The target is a pyridoxamine 5'-phosphate oxidase-like FMN-binding protein from Planctomycetota. Its site combines helix, strand and loop surfaces, and the binder is a 121-residue nanobody.

Target sequence: MGILMTDTGLAKSIVRAARSASLGTIEPDGGPFVSLVTVAATSGSDPESVPTVLMLLSGLARHTKNLNANASASLLLAEAPSGTSGEPLAAARVTLVGTVKKLESGSDAEARAVFLDAHPSAELYAGFGDFAIYEFSITTAHLVAGFGRIETVSADQL

Starting nanobody sequence: QLQLVETGGGLVKPGGSLRLSCVVSGFPVLLSLMAWVRQAPGKELEWVSSIIALEEVTYYEDSVKGRFTISTDNAKNTLYLQMSSLKPEDTAVYYCARSAYRDGRLIPLHWGQGTQVTVSS

Predicted structure:
Amino acid sequence: MGILMTDTGLAKSIVRAARSASLGTIEPDGGPFVSLVTVAATSGSDPESVPTVLMLLSGLARHTKNLNANASASLLLAEAPSGTSGEPLAAARVTLVGTVKKLESGSDAEARAVFLDAHPSAELYAGFGDFAIYEFSITTAHLVAGFGRIETVSADQL
Amino acid sequence: QLQLVETGGGLVKPGGSLRLSCVVSGFPVLLSLMAWVRQAPGKELEWVSSIIALEEVTYYEDSVKGRFTISTDNAKNTLYLQMSSLKPEDTAVYYCARSAYRDGRLIPLHWGQGTQVTVSS
């Protein structure tokens, strides 16, 4: 698209394209915890549906235990670095605030397919019984882009 | 080209310790299901331990729990097995493997040449 992509459009583009994220979760003592995860946004067969962000997580992992105790979470997603700048903070980024729920294994086939299409290597271990799809539901998105473009949008704008 | 190179085996007395290393090239250990498997003389291949480094989760066969520790150094793309309280029944060739979990079973897909561990008085 041209040089006039809207802030909502840029945030949506970053969410849909992201393959990894920094996941913020809440520790048992209330402190913050940040971990790297692989992600895939639902593109949906219904373009009017609000996208969610899928993760394949082990129930034994620290971040997953945190999520099961407290569903509040955040994801930091960054635009892929362009080849024109080495500046660490030059890429646009979106902070998503929302909640995470575990999908039931009997009704997660479509979500699992979306995630594995984005992350084929996860097929090697997706079948372990402690792994499940976790779905991040977006409440707000906070975009930071170059040249003072800073915007908070609601999930239904995405 | 995928390569897995195991080192660190040797002869050790019962109760001793060894650390096995596996340098991996051609794929990222971080995104893989990595495993140690072993084969004792005249026996079938036996799963020992697995790790999914991205999730920081580890799995152990019952007979090695508490004695063996699997880990990775993702920056060096290297898999380790720290073995302690070694017993004669741990004698085997140990293989580092990239694996898949399918149909309730762990299946080694690619492995190295192995490193011999011998536990003997």
């Amino acid at each position: 698209m041209g040089i006039l992509m809207t802030d909502t459009g840029l945030a949506k583009s970053i969410v849909r394209a992201a393959r990894s994220a920094s996941l913020g979760t809440i520790e048992p003592d209330g402190g913050p915890f940040v971990s790297l995860v692989t992600v895939a946004a639902t593109s949906g067969s219904d373009p009017e549906s609000v996208p969610t962000v899928l993760m394949l997580l082990s129930g034994l992992a620290r971040h997953t235990k945190n999520l099961n105790a407290n569903a509040s979470a955040s994801l930091l997603l960054a635009e892929a670095p362009s080849g024109t700048s080495g500046e660490p903070l030059a890429a646009a980024r979106v902070t998503l605030v929302g909640t995470v729920k575990k999908l039931e294994s009997g009704s997660d086939a479509e979500a699992r397919a979306v995630f594995l299409d984005a992350h084929p290597s996860a097929e090697l271990y997706a079948g372990f019984g402690d792994f499940a799809i976790y779905e991040f539901s977006i409440t707000t998105a906070h975009l930071v882009a170059g040249f003072g473009r800073i915007e908070t949008v609601s999930a239904d704008q995405l | 080209q995928l390569q897995l190179v195991e080192t660190g085996g040797g002869l050790v007395k019962p109760g001793g310790s060894l650390r096995l290393s596996c340098v991996v090239s051609g794929f990222p250990v971080l995104l893989s299901l990595m495993a140690w498997v072993r084969q004792a003389p005249g026996k079938e291949l036996e799963w020992v331990s697995s790790i999914i480094a991205l999730e920081e989760v580890t799995y152990y066969e019952d007979s090695v729990k508490g004695r063996f520790t699997i880990s990775t150094d993702n920056a060096k793309n290297t898999l380790y097995l720290q073995m302690s309280s070694l017993k004669p029944e741990d004698t085997a060739v140990y293989y580092c493997a990239r694996s898949a979990y399918r149909d309730g079973r762990l299946i080694p897909l690619h492995w190295g040449q192995g490193t011999q561990v011998t536990v003997s008085s």

On the target, helical L124 and Y125, loop residue F128 and strand residue F131 form a hydrophobic patch beside the acidic D130. The stretch from L56 to H63 supplies a second surface. Numbering is sequential along each chain and follows no antibody scheme. All structures and binding outcomes here are computed, not measured. Each mutant is made from, and compared with, the incumbent, the best nanobody so far.

## L31G

In CDR1, binder L31 only grazes target S121 and Y125. In a word, the prediction for L31G is worse. The mutant has no reliable pose, but glycine may make the loop too flexible. The incumbent stands.

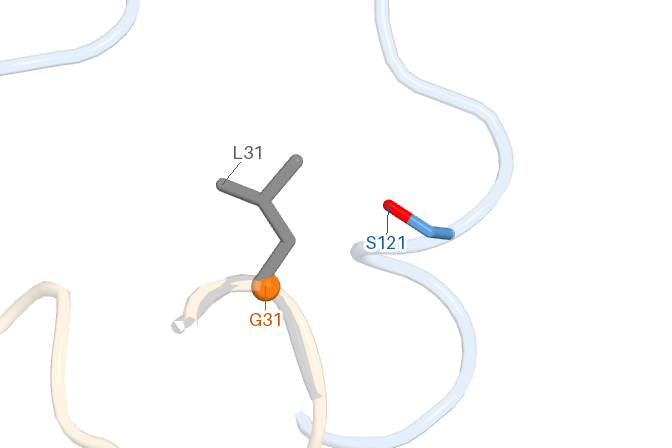
L31G beside target S121, with the old side chain in gray, the new residue in orange and the target in blue. Dashes in these pictures mark polar contacts in a single prediction; the text goes by what most predictions agree on, which may be fewer bonds.

## I52L

In CDR2, binder I52 rests against target Y125, F128 and F131. Under I52L, predicted binding is far worse, and isoleucine stays. No dependable complex emerges, but moving the side-chain branch outward may fit this aromatic cluster poorly.

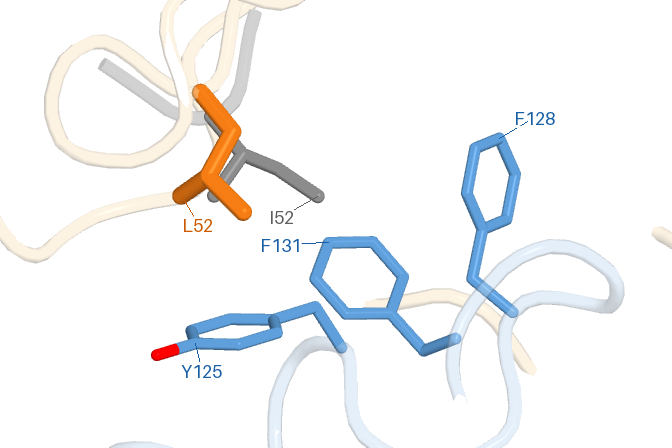
I52L with target Y125, F128 and F131.

## L31S, I52L and E55P

This mutant combines I52L with L31S and E55P. Binder E55 lies against target L57, S58, A61 and F131, hydrogen bonding to H63 and the S58 backbone. If we introduce all three, we expect far looser binding, so none is kept. The pose is uncertain. Proline cannot make glutamate's hydrogen bonds, but I52L is already damaging alone, so the cost of the other two is unknown.

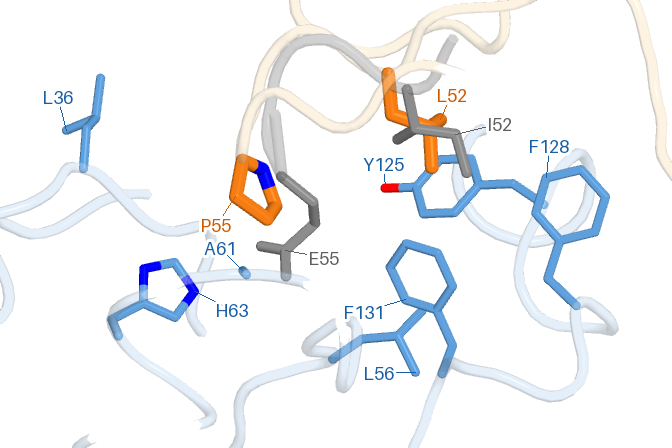
E55P and I52L among target residues including H63, Y125, F128 and F131.

## I52V

I52V shortens the binder side chain that meets target Y125, F128 and F131. Carrying it, the binder is predicted to attach more firmly, and this mutant becomes the incumbent. Valine keeps target Y125 and F131 but gives up F128. Given the leucine result, the position seems to suit a compact, β-branched residue.

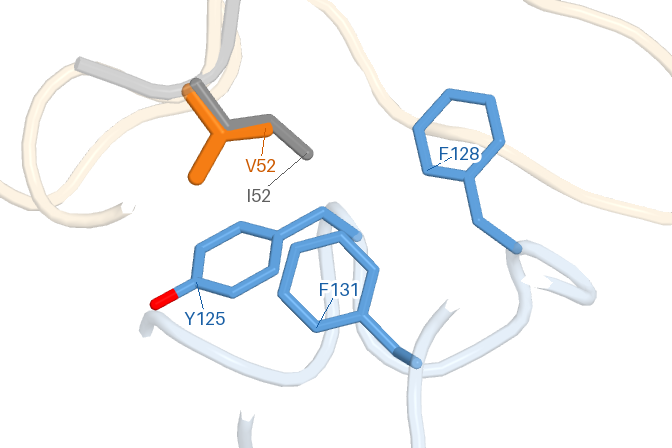
I52V with target Y125, F128 and F131.

## L54I, E55F and E56D

Binder L54 brushes target L36, T38 and Y125, binder E55 hydrogen bonds to target S58 and H63, and binder E56 has no lasting contact. Together, L54I, E55F and E56D leave the modelled hold far looser, and the incumbent remains. No reliable pose results. Losing the E55 hydrogen bonds is a plausible cause, although that substitution is not isolated.

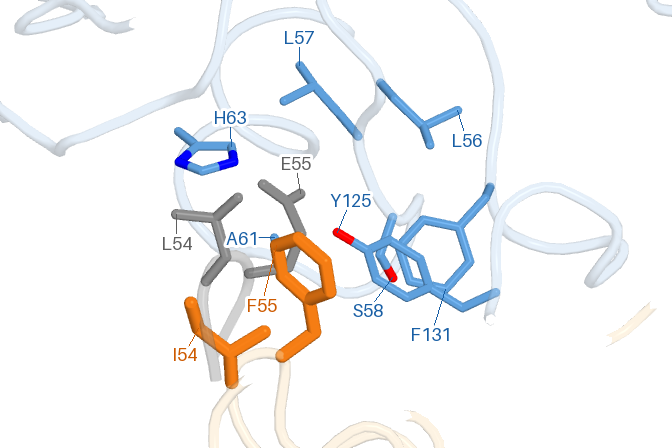
E55F and L54I near target S58, H63, Y125 and F131.

## L33W

In CDR1, binder L33 sits against target L124, Y125 and F128. The interface after L33W is predicted to be far less stable, so leucine stays. The mutant cannot be placed with confidence; the indole is probably too bulky for this patch.

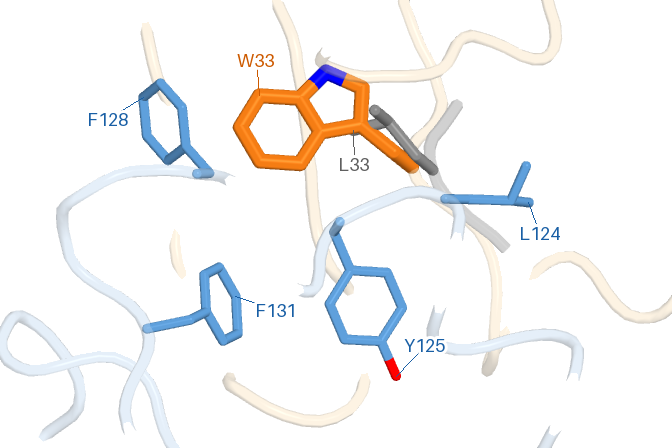
L33W with target L124, Y125, F128 and F131.

## A100L

In CDR3, binder A100 touches target L124. The computed verdict on A100L, in a word, is better, and it joins I52V in the incumbent. Leucine meets the same target residue and probably buries more of its hydrophobic surface, although binder L33 loses contact with target Y125.

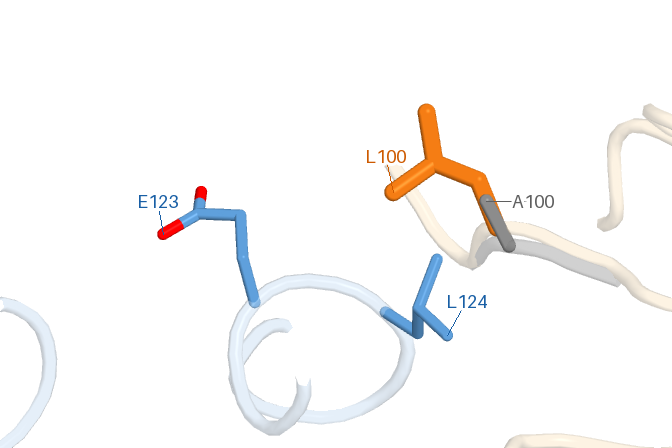
A100L beside target E123 and L124.

## L54I

Binder L54 now lightly touches target T38 and Y125. Under L54I alone, predicted binding is essentially unaffected, and the incumbent is retained. Isoleucine settles against target L36, apparently exchanging one peripheral contact for another.

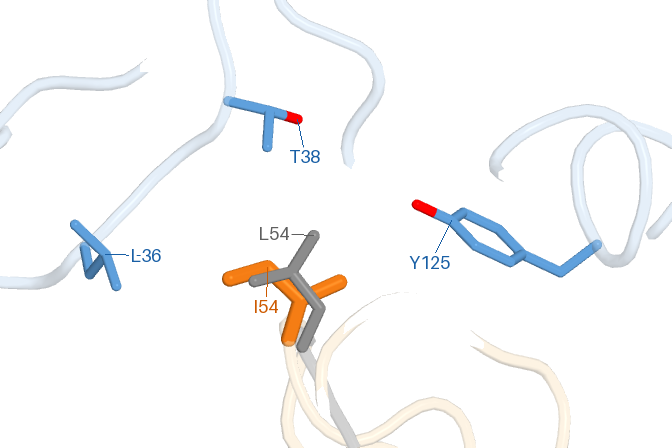
L54I with target L36, T38 and Y125.

## L54I, Y59R and D103G

Here L54I accompanies Y59R and D103G. Binder Y59, in CDR2, contacts target F128 and hydrogen bonds to D130, while binder D103, in CDR3, has no stable partner on the target. If we introduce the three, we expect tighter binding, and all are carried forward.

Binder R59 keeps target F128 and forms a salt bridge with D130. Binder I54 makes only glancing contact and G103 no steady contact, while V57 loses target S58, A61 and F131. The charge pair is the likeliest source of the gain, but its share cannot be separated from the others.

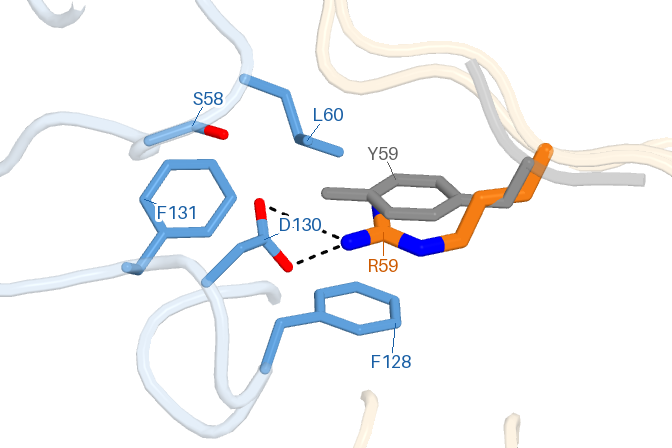
Y59R among target residues including L60, F128 and D130.

## Y101W

In CDR3, binder Y101 lies on target G127 and F128 and makes a backbone-to-backbone hydrogen bond with L124. Y101W leaves the predicted hold about as it was, so tyrosine stays. Tryptophan reproduces these contacts, suggesting that either aromatic face serves.

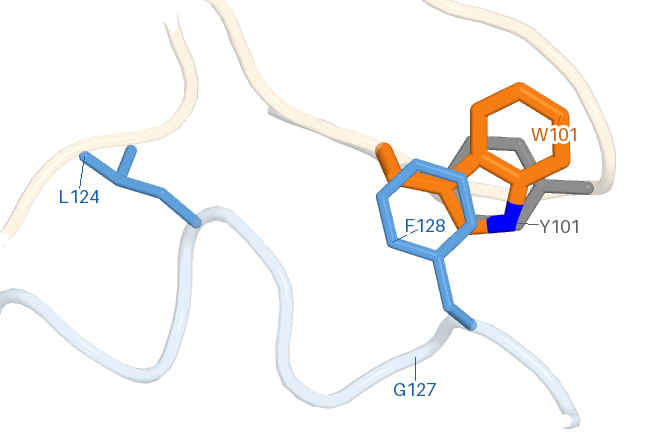
Y101W with target L124, G127 and F128.

## L31I

In the incumbent, the backbone of binder L31 hydrogen bonds to target S121. The modelled interface after L31I is plausibly as stable as before, and leucine is retained. The bond persists, as one might expect of a main-chain interaction, and binder I54 gains contact with target L36 without evident benefit.

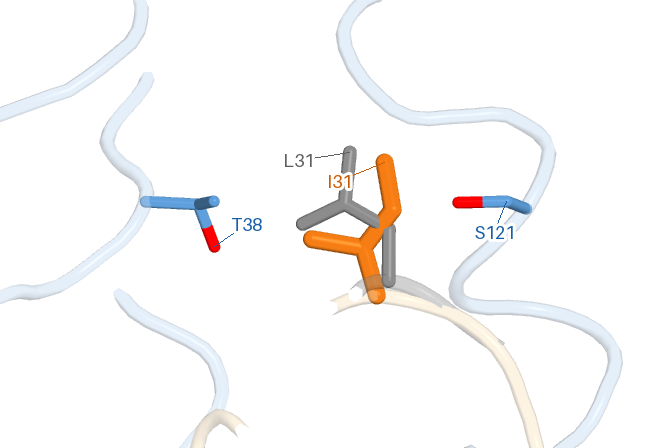
L31I near target T38 and S121.

## L33K

Binder L33 now contacts target L124 and F128. Carrying L33K, the binder is expected to attach far less firmly, and the incumbent stands. There is no trustworthy pose, but burying a charge against hydrophobic side chains is likely to be costly.

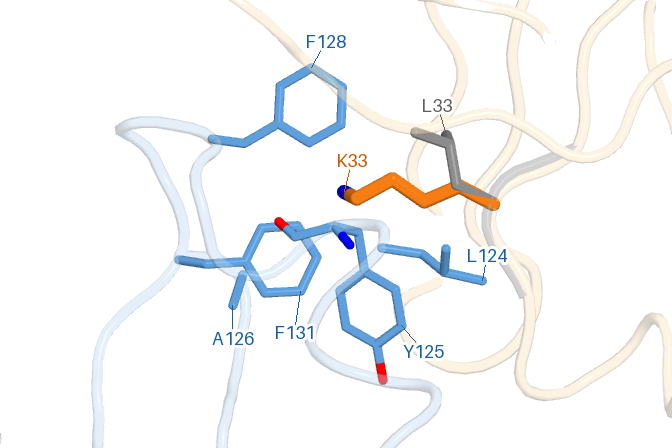
L33K laid onto the incumbent's pose, near target L124, Y125 and F128.

## R59F

Binder R59 rests on target F128 and pairs with D130. Summed up briefly, the prediction for R59F is far worse, so arginine stays. Phenylalanine touches target L60, F128 and G129 but forms no salt bridge. Binder V57 regains target A61, yet binder L31 loses its bond to target S121, and binder L33 and R98 both lose target L124. Since tyrosine and arginine each engage target D130, a polar partner for that carboxylate seems important.

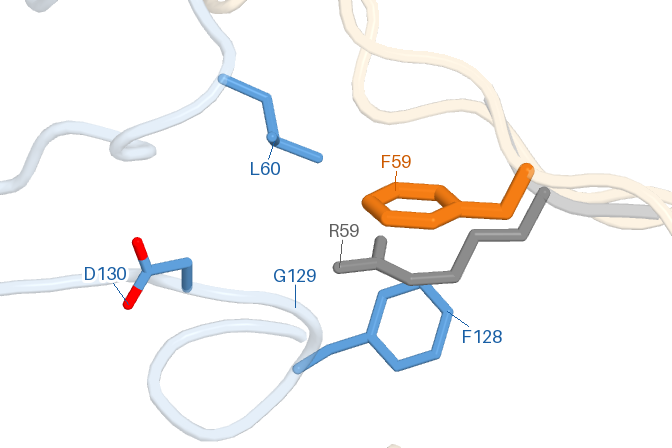
R59F with target L60, F128, G129 and D130.

## L31G, L33F and Y101E

Binder L31 bonds to target S121, while binder L33 and Y101 both engage target L124 and F128. Under L31G, L33F and Y101E together, computed binding is far worse, and none is adopted. No credible pose is available to apportion the loss. L31G is unfavorable alone in the starting design, and crowding at binder position 33 or charge at 101 may add to it.

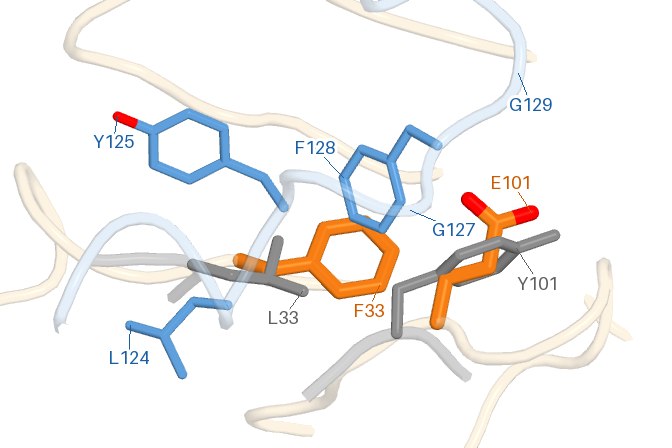
Y101E and L33F near target L124, Y125, G127 and F128.

## L31S, L33Y and R98Y

Binder R98, in CDR3, shares target L124 with binder L33, while L31 bonds to target S121. If we introduce L31S, L33Y and R98Y, the prediction is far looser binding, and the incumbent holds. The complex is again uncertain. An oversized ring at binder position 33 would agree with the tryptophan result, but none of these substitutions is tested alone.

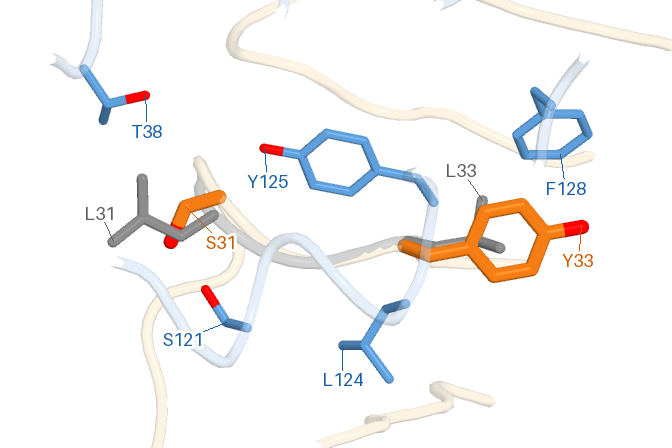
L33Y and L31S laid onto the incumbent's pose, near target S121, L124, Y125 and F128.

## L31V

L31V shortens the binder residue whose backbone bonds to target S121. Carrying it, the binder is predicted to attach with about equal firmness, so leucine remains. The bond survives, and binder I54 gains target L36. Because leucine, isoleucine and valine behave alike while glycine fares worse, an aliphatic side chain may serve mainly to support the loop.

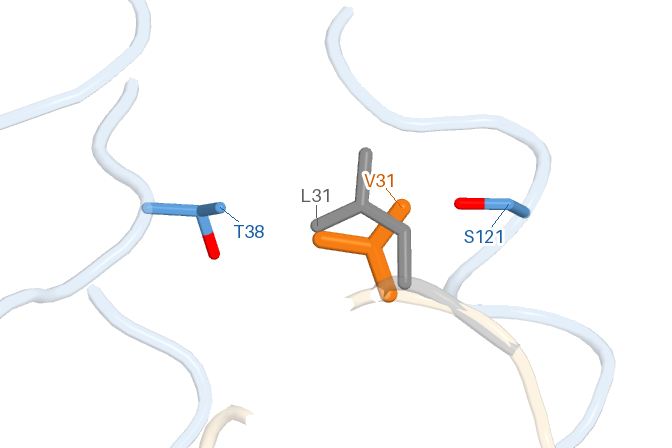
L31V near target T38 and S121.

## The highest-ranked design and the target's preferences

The best design carries I52V, L54I, Y59R, A100L and D103G. It is predicted to bind far better than the start, with a confidently modelled interface.

Final nanobody sequence: QLQLVETGGGLVKPGGSLRLSCVVSGFPVLLSLMAWVRQAPGKELEWVSSIVAIEEVTRYEDSVKGRFTISTDNAKNTLYLQMSSLKPEDTAVYYCARSLYRGGRLIPLHWGQGTQVTVSS

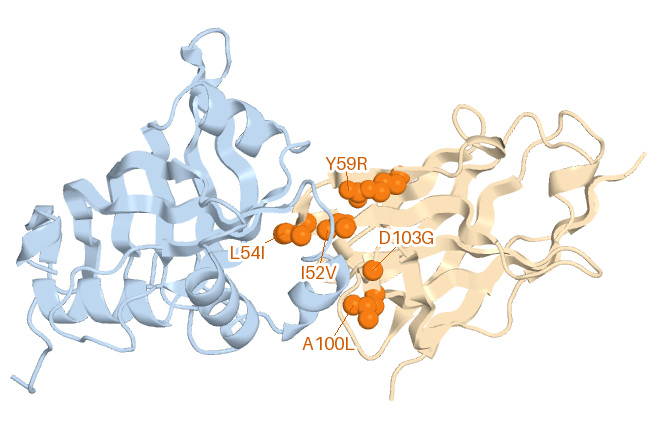
The whole final complex, with the target in pale blue, the binder in pale orange and side chains that differ from the start as orange spheres.

The predictions favor closely sized side chains over the target's hydrophobic patch. On the binder, these are leucine at 33 against target L124 and F128, valine at 52 against target Y125 and F131, leucine at 100 joining R98 on target L124, and tyrosine or tryptophan at 101 over target G127 and F128.

Around that patch, they favor polar partners. Binder R59 pairs with target D130, and binder E55 bonds to target S58 and H63, although this glutamate is never varied alone. Binder position 31 accepts leucine, isoleucine or valine, and position 54 accepts leucine or isoleucine. The clearest choices to avoid on the binder are glycine at 31, a bulky ring or lysine at 33, leucine at 52 and phenylalanine at 59.